# Editing a minibinder against an acidobacterial four helix bundle protein

The target was a four helix bundle protein from Acidobacteriota.

Target sequence: MKQGMTKLEIRESKSVEASPLRGPRVKGFTDLQVWRLARELRKLSYCLMCGFPSEERYVLSSQLRRAAISITANIAEGFGRYSYQENIQFCRQARGSAFEVRDHLTTALDASYITPEMYEKADALTQRVVQTLNGYIRSTKTLQAERKQASP

Starting binder: DDDDLTFPEEIAERIRRLAESGNAKEMKKFLKQLNIIFGPGVGFLALFGFTPEQIELLRELMRAVAESSDDDDGDEAVEAEFEKFRAAFRQ

Backbone model:
């Protein structure tokens, strides 16, 4: 009966015995605490959307997905920019997207698409992302100020 | 010019300059910020010529900084780890 395993079943079988490609291997921005935390929020957001009704597919689900993806994308792009100031600008955009996620979670709660327990878990994780972004921005500003004092 | 360096290149260059200067106080200040930004994850420095030994010694220095007092300019543990890092950096 298992003669014609699907690609997914073959991948799962190999992951038991082989080195799976689970988790990011990209060096650089994956070292950032805020990126790792934002990735967890993105994963949780995708999981929550599985419980949204199909009529939300192009409305709430799409908006939540876009906001969650935007957090990690902006953090990653800022890391590759040519100045502290550009990095800070992208981090501020990421923070804005995190607040969009917070808003969409309240909509999902109000519509009873997620339980209060699921909402509390997701909102707590979002709060941690915002707090970590604030710390990242402050530290980057500190490094920027120290560099300007050291430059001729 | 400085505007031609990406954020991680700026970090790598600053670490080199601080190691060269030998200024433990300034290195401690800088690494307090790196602990906030990266925690233990400074593996990206391998992309900018840091050896595995240098990266591990930097992690130990960062840990010592994280455990130090904010007002302790004479933290012997931080200074000891800094000199270990500097020695590996000069080779």
């Amino acid at each position: 009966m298992k003669q014609g395993m699907t690609k997914l079943e073959i991948r799962e079988s190999k992951s038991v015995e082989a080195s799976p490609l689970r988790g990011p291997r990209v060096k650089g921005f994956t070292d950032l605490q805020v990126w790792r935390l934002a990735r967890e929020l993105r994963k949780l957001s995708y999981c929550l959307m599985c419980g949204f009704p199909s009529e939300e597919r192009y409305v709430l689900s799409s908006q939540l997905r876009r906001a969650a993806i935007s957090i990690t994308a902006n953090i990653a792009e800022g890391f590759g920019r040519y100045s502290y100031q550009e990095n800070i600008q992208f981090c501020r955009q990421a923070r804005g997207s995190a607040f969009e996620v917070r808003d969409h979670l309240t909509t999902a709660l109000d519509a009873s698409y997620i339980t209060p327990e699921m909402y509390e878990k997701a909102d707590a994780l979002t709060q941690r992302v915002v707090q970590t972004l604030n710390g990242y921005i402050r530290s980057t500003k500190t490094l920027q100020a120290e560099r300007k004092q050291a430059s001729p | 010019d400085d505007d031609d360096l990406t954020f991680p290149e700026e970090i790598a260059e600053r670490i080199r300059r601080l190691a060269e200067s030998g200024n433990a106080k300034e290195m401690k200040k800088f690494l307090k910020q790196l602990n906030i930004i990266f925690g233990p994850g400074v593996g990206f420095l391998a992309l900018f010529g840091f050896t595995p030994e240098q990266i591990e010694l930097l992690r130990e220095l960062m840990r010592a900084v994280a455990e130090s007092s904010d007002d302790d300019d004479g933290d012997e543990a931080v200074e000891a780890e800094f000199e270990k890092f500097r020695a590996a950096f000069r080779q």

All structures and binding changes here were computed, and none was checked by measurement.

## 1. Candidate L5→I

Introducing L5→I gave looser predicted binding than the starting design, which remained the incumbent. Binder loop residue L5 had only grazed target R81, Y82 and S83, yet with isoleucine no reliable pose emerged. Such light contacts did not explain the loss.

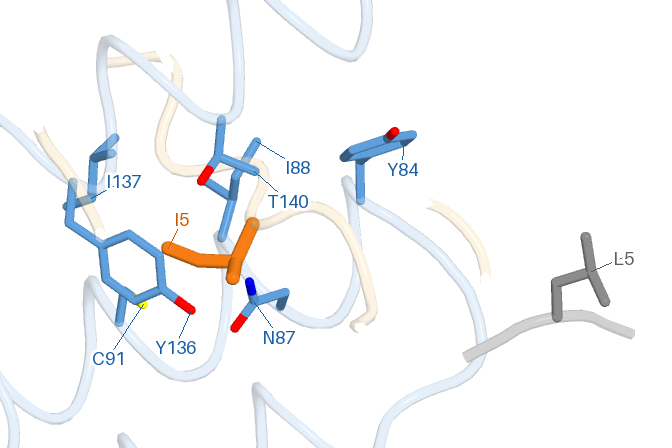
L5→I overlaid on the earlier pose near target Y84 and Y136, with the old side chain gray, the new one orange and target residues blue. In every panel, a dashed line is a polar contact in that particular model; the description keeps to bonds found in a majority of the models.

## 2. Candidate L5→F + R17→V + I37→V

Swapping in L5→F + R17→V + I37→V left a far weaker predicted binder, with no dependable pose. Binder L5 and R17 had been peripheral, whereas I37, in helix 2, had rested against target Y136 and S139. The smaller valine may have underfilled that spot, but no edit was isolated.

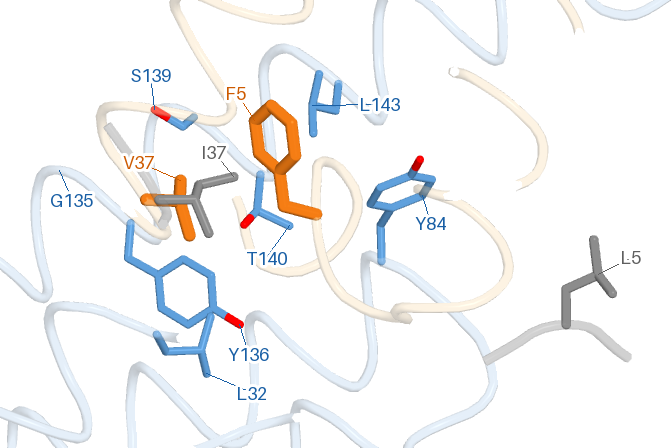
I37→V and L5→F overlaid on the earlier pose, with target Y84, Y136 and S139.

## 3. Candidate L5→F + R17→Y + F38→W

With L5→F + R17→Y + F38→W, predicted binding went down sharply and the pose became uncertain. Binder F38, at the end of helix 2, had sat against target D31, L32 and F79. Tryptophan may have been too bulky there, although either peripheral edit could have contributed.

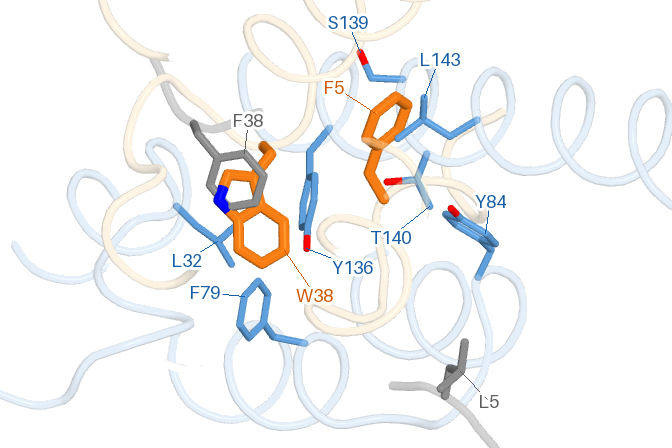
F38→W and L5→F overlaid on the earlier pose, with target L32, F79 and Y136.

## 4. Candidate E10→Y + F30→I + G41→N + V42→I

E10→Y + F30→I + G41→N + V42→I appeared highly detrimental to predicted binding, and no pose could be trusted. Binder E10, in helix 1, had formed a salt bridge with target R147, which tyrosine cannot do. Binder F30 had covered target L143, while G41 and V42 had only brushed target D31.

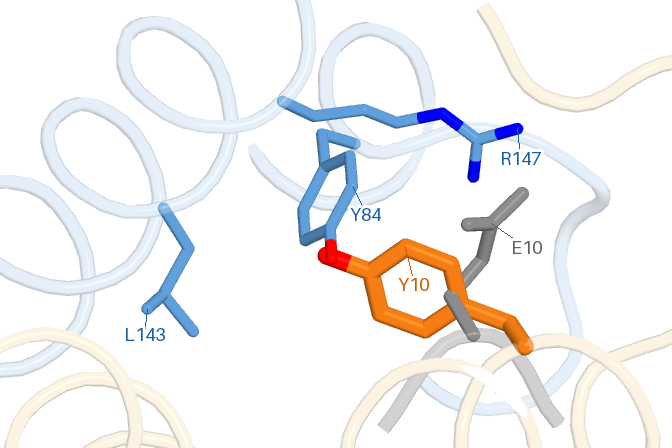
E10→Y overlaid on the earlier pose, with target Y84, L143 and R147.

## 5. Candidate D2→E + E10→Y + F30→E + L34→T

What D2→E + E10→Y + F30→E + L34→T did to predicted binding was reduce it greatly, again without a reliable pose. The acid facing target R147 from binder position 10 was gone, and two greasy binder residues near target L143, F30 and L34, had turned polar. Either change could plausibly have hurt.

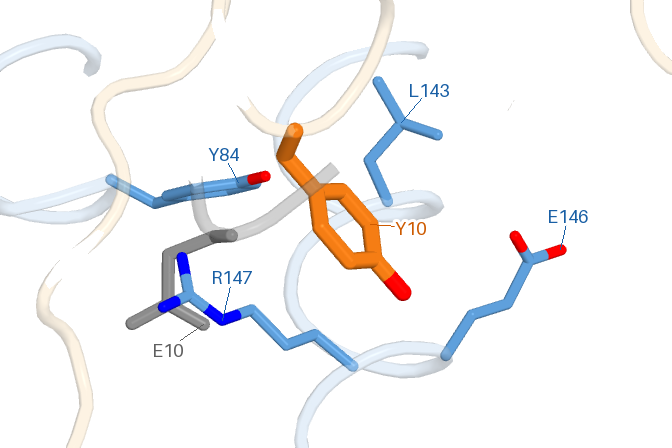
E10→Y with target Y84, L143, E146 and R147.

## 6. Candidate G43→S

Introducing G43→S gave tighter predicted binding and a new incumbent. Both residues, early in binder helix 3, hydrogen-bonded to target D31 through the backbone, and binder I36 lost its contact with target G135. These contacts did not explain the gain, though serine may have stiffened the backbone while placing a hydroxyl near the acid.

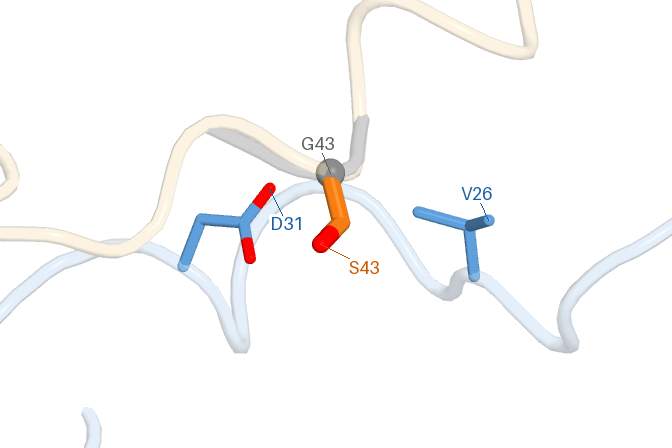
G43→S with target V26 and D31, the old binder overlaid on the new pose.

## 7. Candidate D2→E

Swapping in D2→E left an about equally good predicted binder, so the incumbent stayed. This binder loop residue lost its packing against target R147 but kept a backbone hydrogen bond to it, which needs no particular side chain.

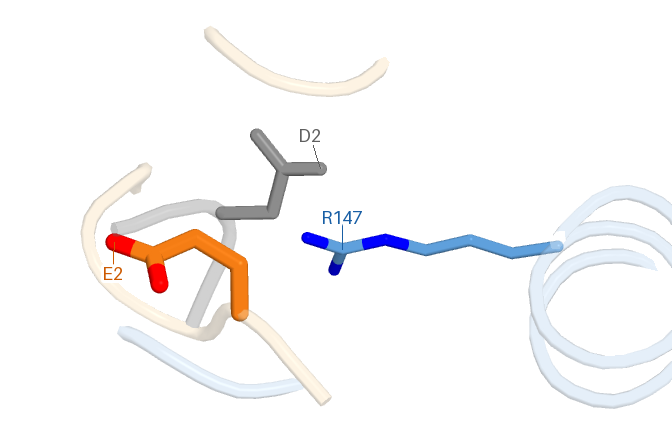
D2→E beside target R147.

## 8. Candidate G41→N + V42→L

With G41→N + V42→L, predicted binding went up, and both edits were kept. In the loop before binder helix 3, N41 settled against target D31 and R36, which glycine had hardly reached. Binder L42 stayed marginal, and F38 lost a backbone hydrogen bond to target R36. An amide suits such charged neighbours, making N41 the likelier contributor, though it was not tested alone.

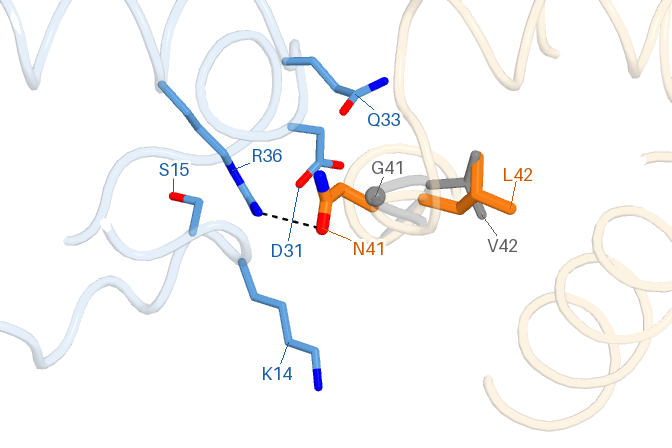
G41→N and V42→L with target D31, Q33 and R36.

## 9. Candidate D3→Q + D4→N + E10→D + F89→M

D3→Q + D4→N + E10→D + F89→M appeared beneficial to predicted binding and became the incumbent. Binder D10 kept the salt bridge to target R147 and added a hydrogen bond to target Y84, suggesting that the shorter acid fitted both partners. Binder Q3 gave up a salt bridge to R147, N4 only skimmed target Y82, and M89 made no lasting contact.

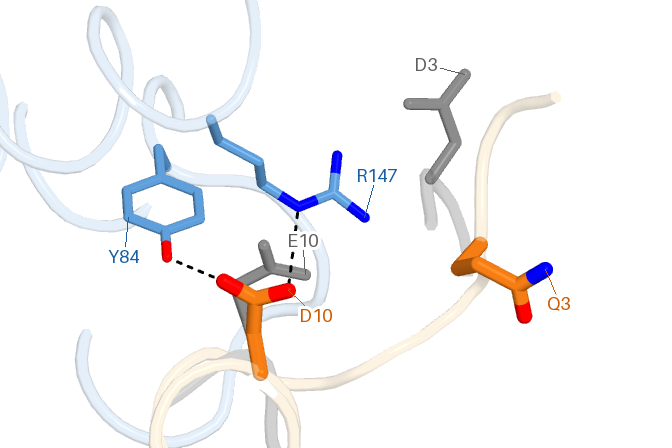
E10→D and D3→Q with target Y84 and R147.

## 10. Candidate E26→R + F30→Y + Q33→P

What E26→R + F30→Y + Q33→P did to predicted binding was improve it, and all three helix 2 edits were carried forward. Binder R26 gained a salt bridge to target E146, and Y30 reached E146 while still covering target L143. Binder P33 lost glutamine's hydrogen bond to target S139 but still lay against S139, T142 and L143. Binder F7, I11 and L34 also closed around L143, so charge pairing and hydrophobic burial may both have helped.

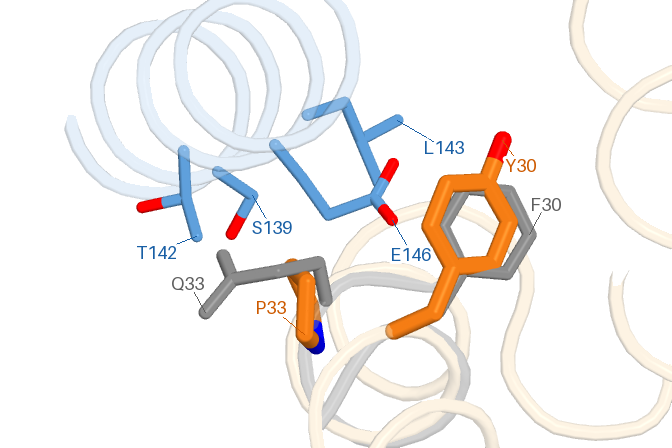
Q33→P and F30→Y with target S139, T142, L143 and E146, the old binder overlaid on the new pose.

## 11. Candidate F7→M + P33→H + I37→M + G39→T

Introducing F7→M + P33→H + I37→M + G39→T gave much looser predicted binding and no trustworthy pose. Binder F7, in helix 1, had nestled among target F79, Y84, Y136, T140 and L143, where a flat ring probably fits better than flexible methionine. Binder P33 and I37 had also pressed on L143, so the cause could not be assigned.

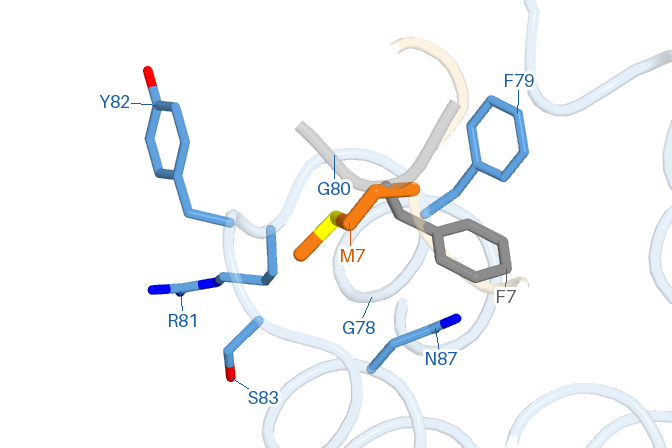
F7→M overlaid on the earlier pose, with target F79, R81 and Y82.

## 12. Candidate Q3→E + F38→L + L47→D

Swapping in Q3→E + F38→L + L47→D left a weaker predicted binder. Binder L38 still touched target D31 and L32 but no longer reached F79. In helix 3, binder D47 traded hydrophobic contact with target V26 for a salt bridge to K27, while E3 stayed marginal. The contacts of binder I11 with target L143 and binder R14 with target E146 also vanished. Apparently the new salt bridge did not offset these losses.

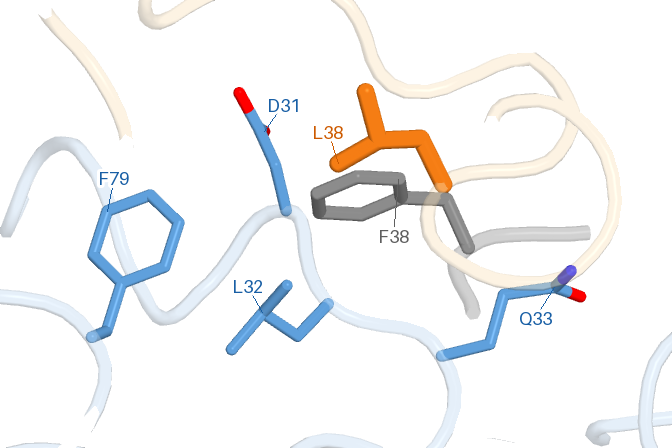
F38→L with target D31, L32, Q33 and F79.

## 13. Candidate F7→M + P8→V + F38→Y + L42→R

With F7→M + P8→V + F38→Y + L42→R, predicted binding went down steeply, leaving no reliable pose. Binder F7, P8 and F38 had all leaned on target F79, whereas L42 was peripheral. Altering three partners of one ring together may have disrupted that cluster.

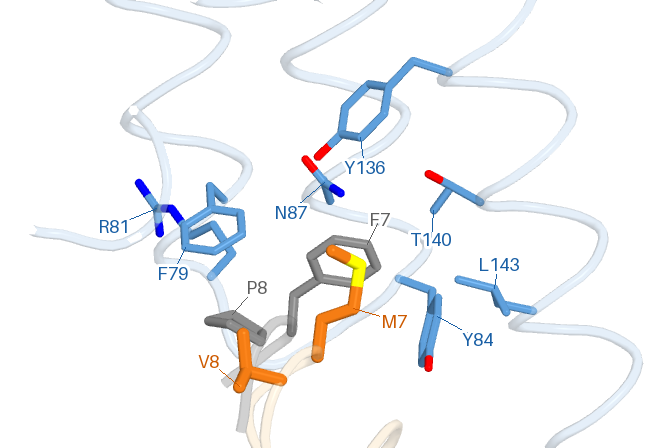
F7→M and P8→V with target F79, Y84, Y136 and L143.

## 14. Candidate Q3→N + L5→F + P8→G + D10→E

Q3→N + L5→F + P8→G + D10→E appeared detrimental to predicted binding. Binder G8 lost most of proline's contact with target F79, and E10 kept the bridge to target R147 but lost the hydrogen bond to target Y84. These losses probably outweighed binder N3's new contact with R147, while F5 remained marginal.

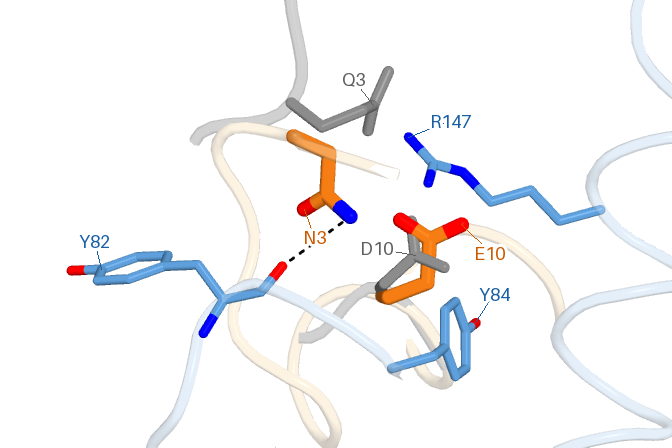
D10→E and Q3→N with target Y82, Y84 and R147.

## 15. Candidate E67→A

What E67→A did to predicted binding was essentially nothing, and it was not kept. This position in binder helix 4 made no sustained target contact with either side chain.

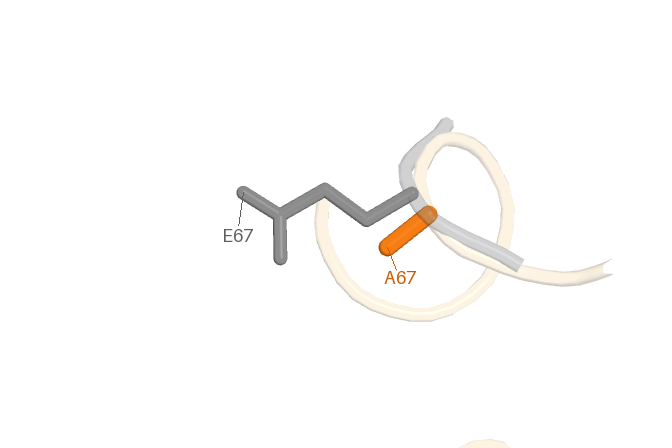
E67→A, with no target residue near enough to be drawn.

## 16. Candidate L47→Q + E79→L

Introducing L47→Q + E79→L gave roughly steady predicted binding, and the incumbent stayed. Binder Q47 lay against target K27 instead of V26, apparently an even exchange. Binder position 79, in helix 5, had no lasting target contact before or after.

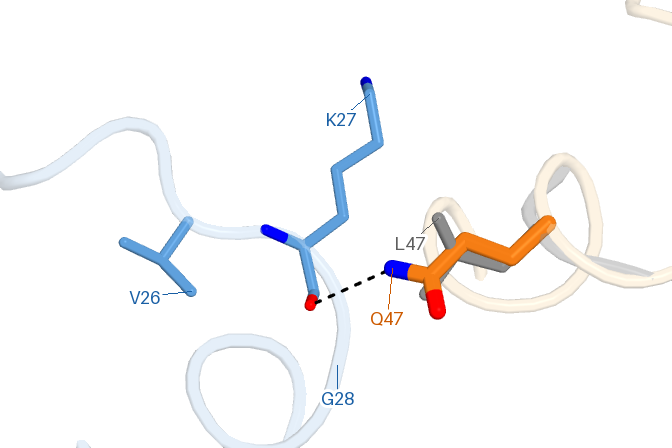
L47→Q with target V26, K27 and G28.

## The resulting design

Candidate 10 was the best overall, with a confidently modelled interface and far stronger predicted binding than the start. It carried D3→Q + D4→N + E10→D + E26→R + F30→Y + Q33→P + G41→N + V42→L + G43→S + F89→M.

Final binder: DDQNLTFPEDIAERIRRLAESGNAKRMKKYLKPLNIIFGPNLSFLALFGFTPEQIELLRELMRAVAESSDDDDGDEAVEAEFEKFRAAMRQ

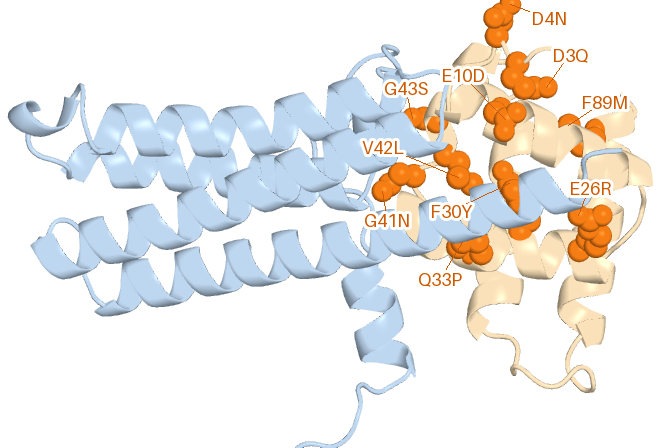
The final complex, with the target pale blue, the binder pale orange and the side chains that differ from the start as orange spheres.

## What this target wants

The predictions favored a hydrophobic centre. Binder F7, P8 and F38 surrounded target F79, while binder F7, I11, Y30, P33, L34 and I37 enclosed target L143. Binder F7 and I37 also made backbone hydrogen bonds to target R81 and Q33, respectively.

At the rim, they favored matched polar groups: a short acid at binder position 10 for target Y84 and R147, and arginines at 14 and 26 for target E146. Small polar side chains suited binder positions 41 and 43; in the final model, both N41 and the S43 hydroxyl hydrogen-bonded to target D31. Binder positions 2, 47, 67 and 79 tolerated some change.

The predictions argued against replacing binder F7, P8, I37 or F38, losing the acid at 10, or removing the ring at 30, although each was tested only alongside other edits. Isoleucine at binder position 5 was disfavored on its own.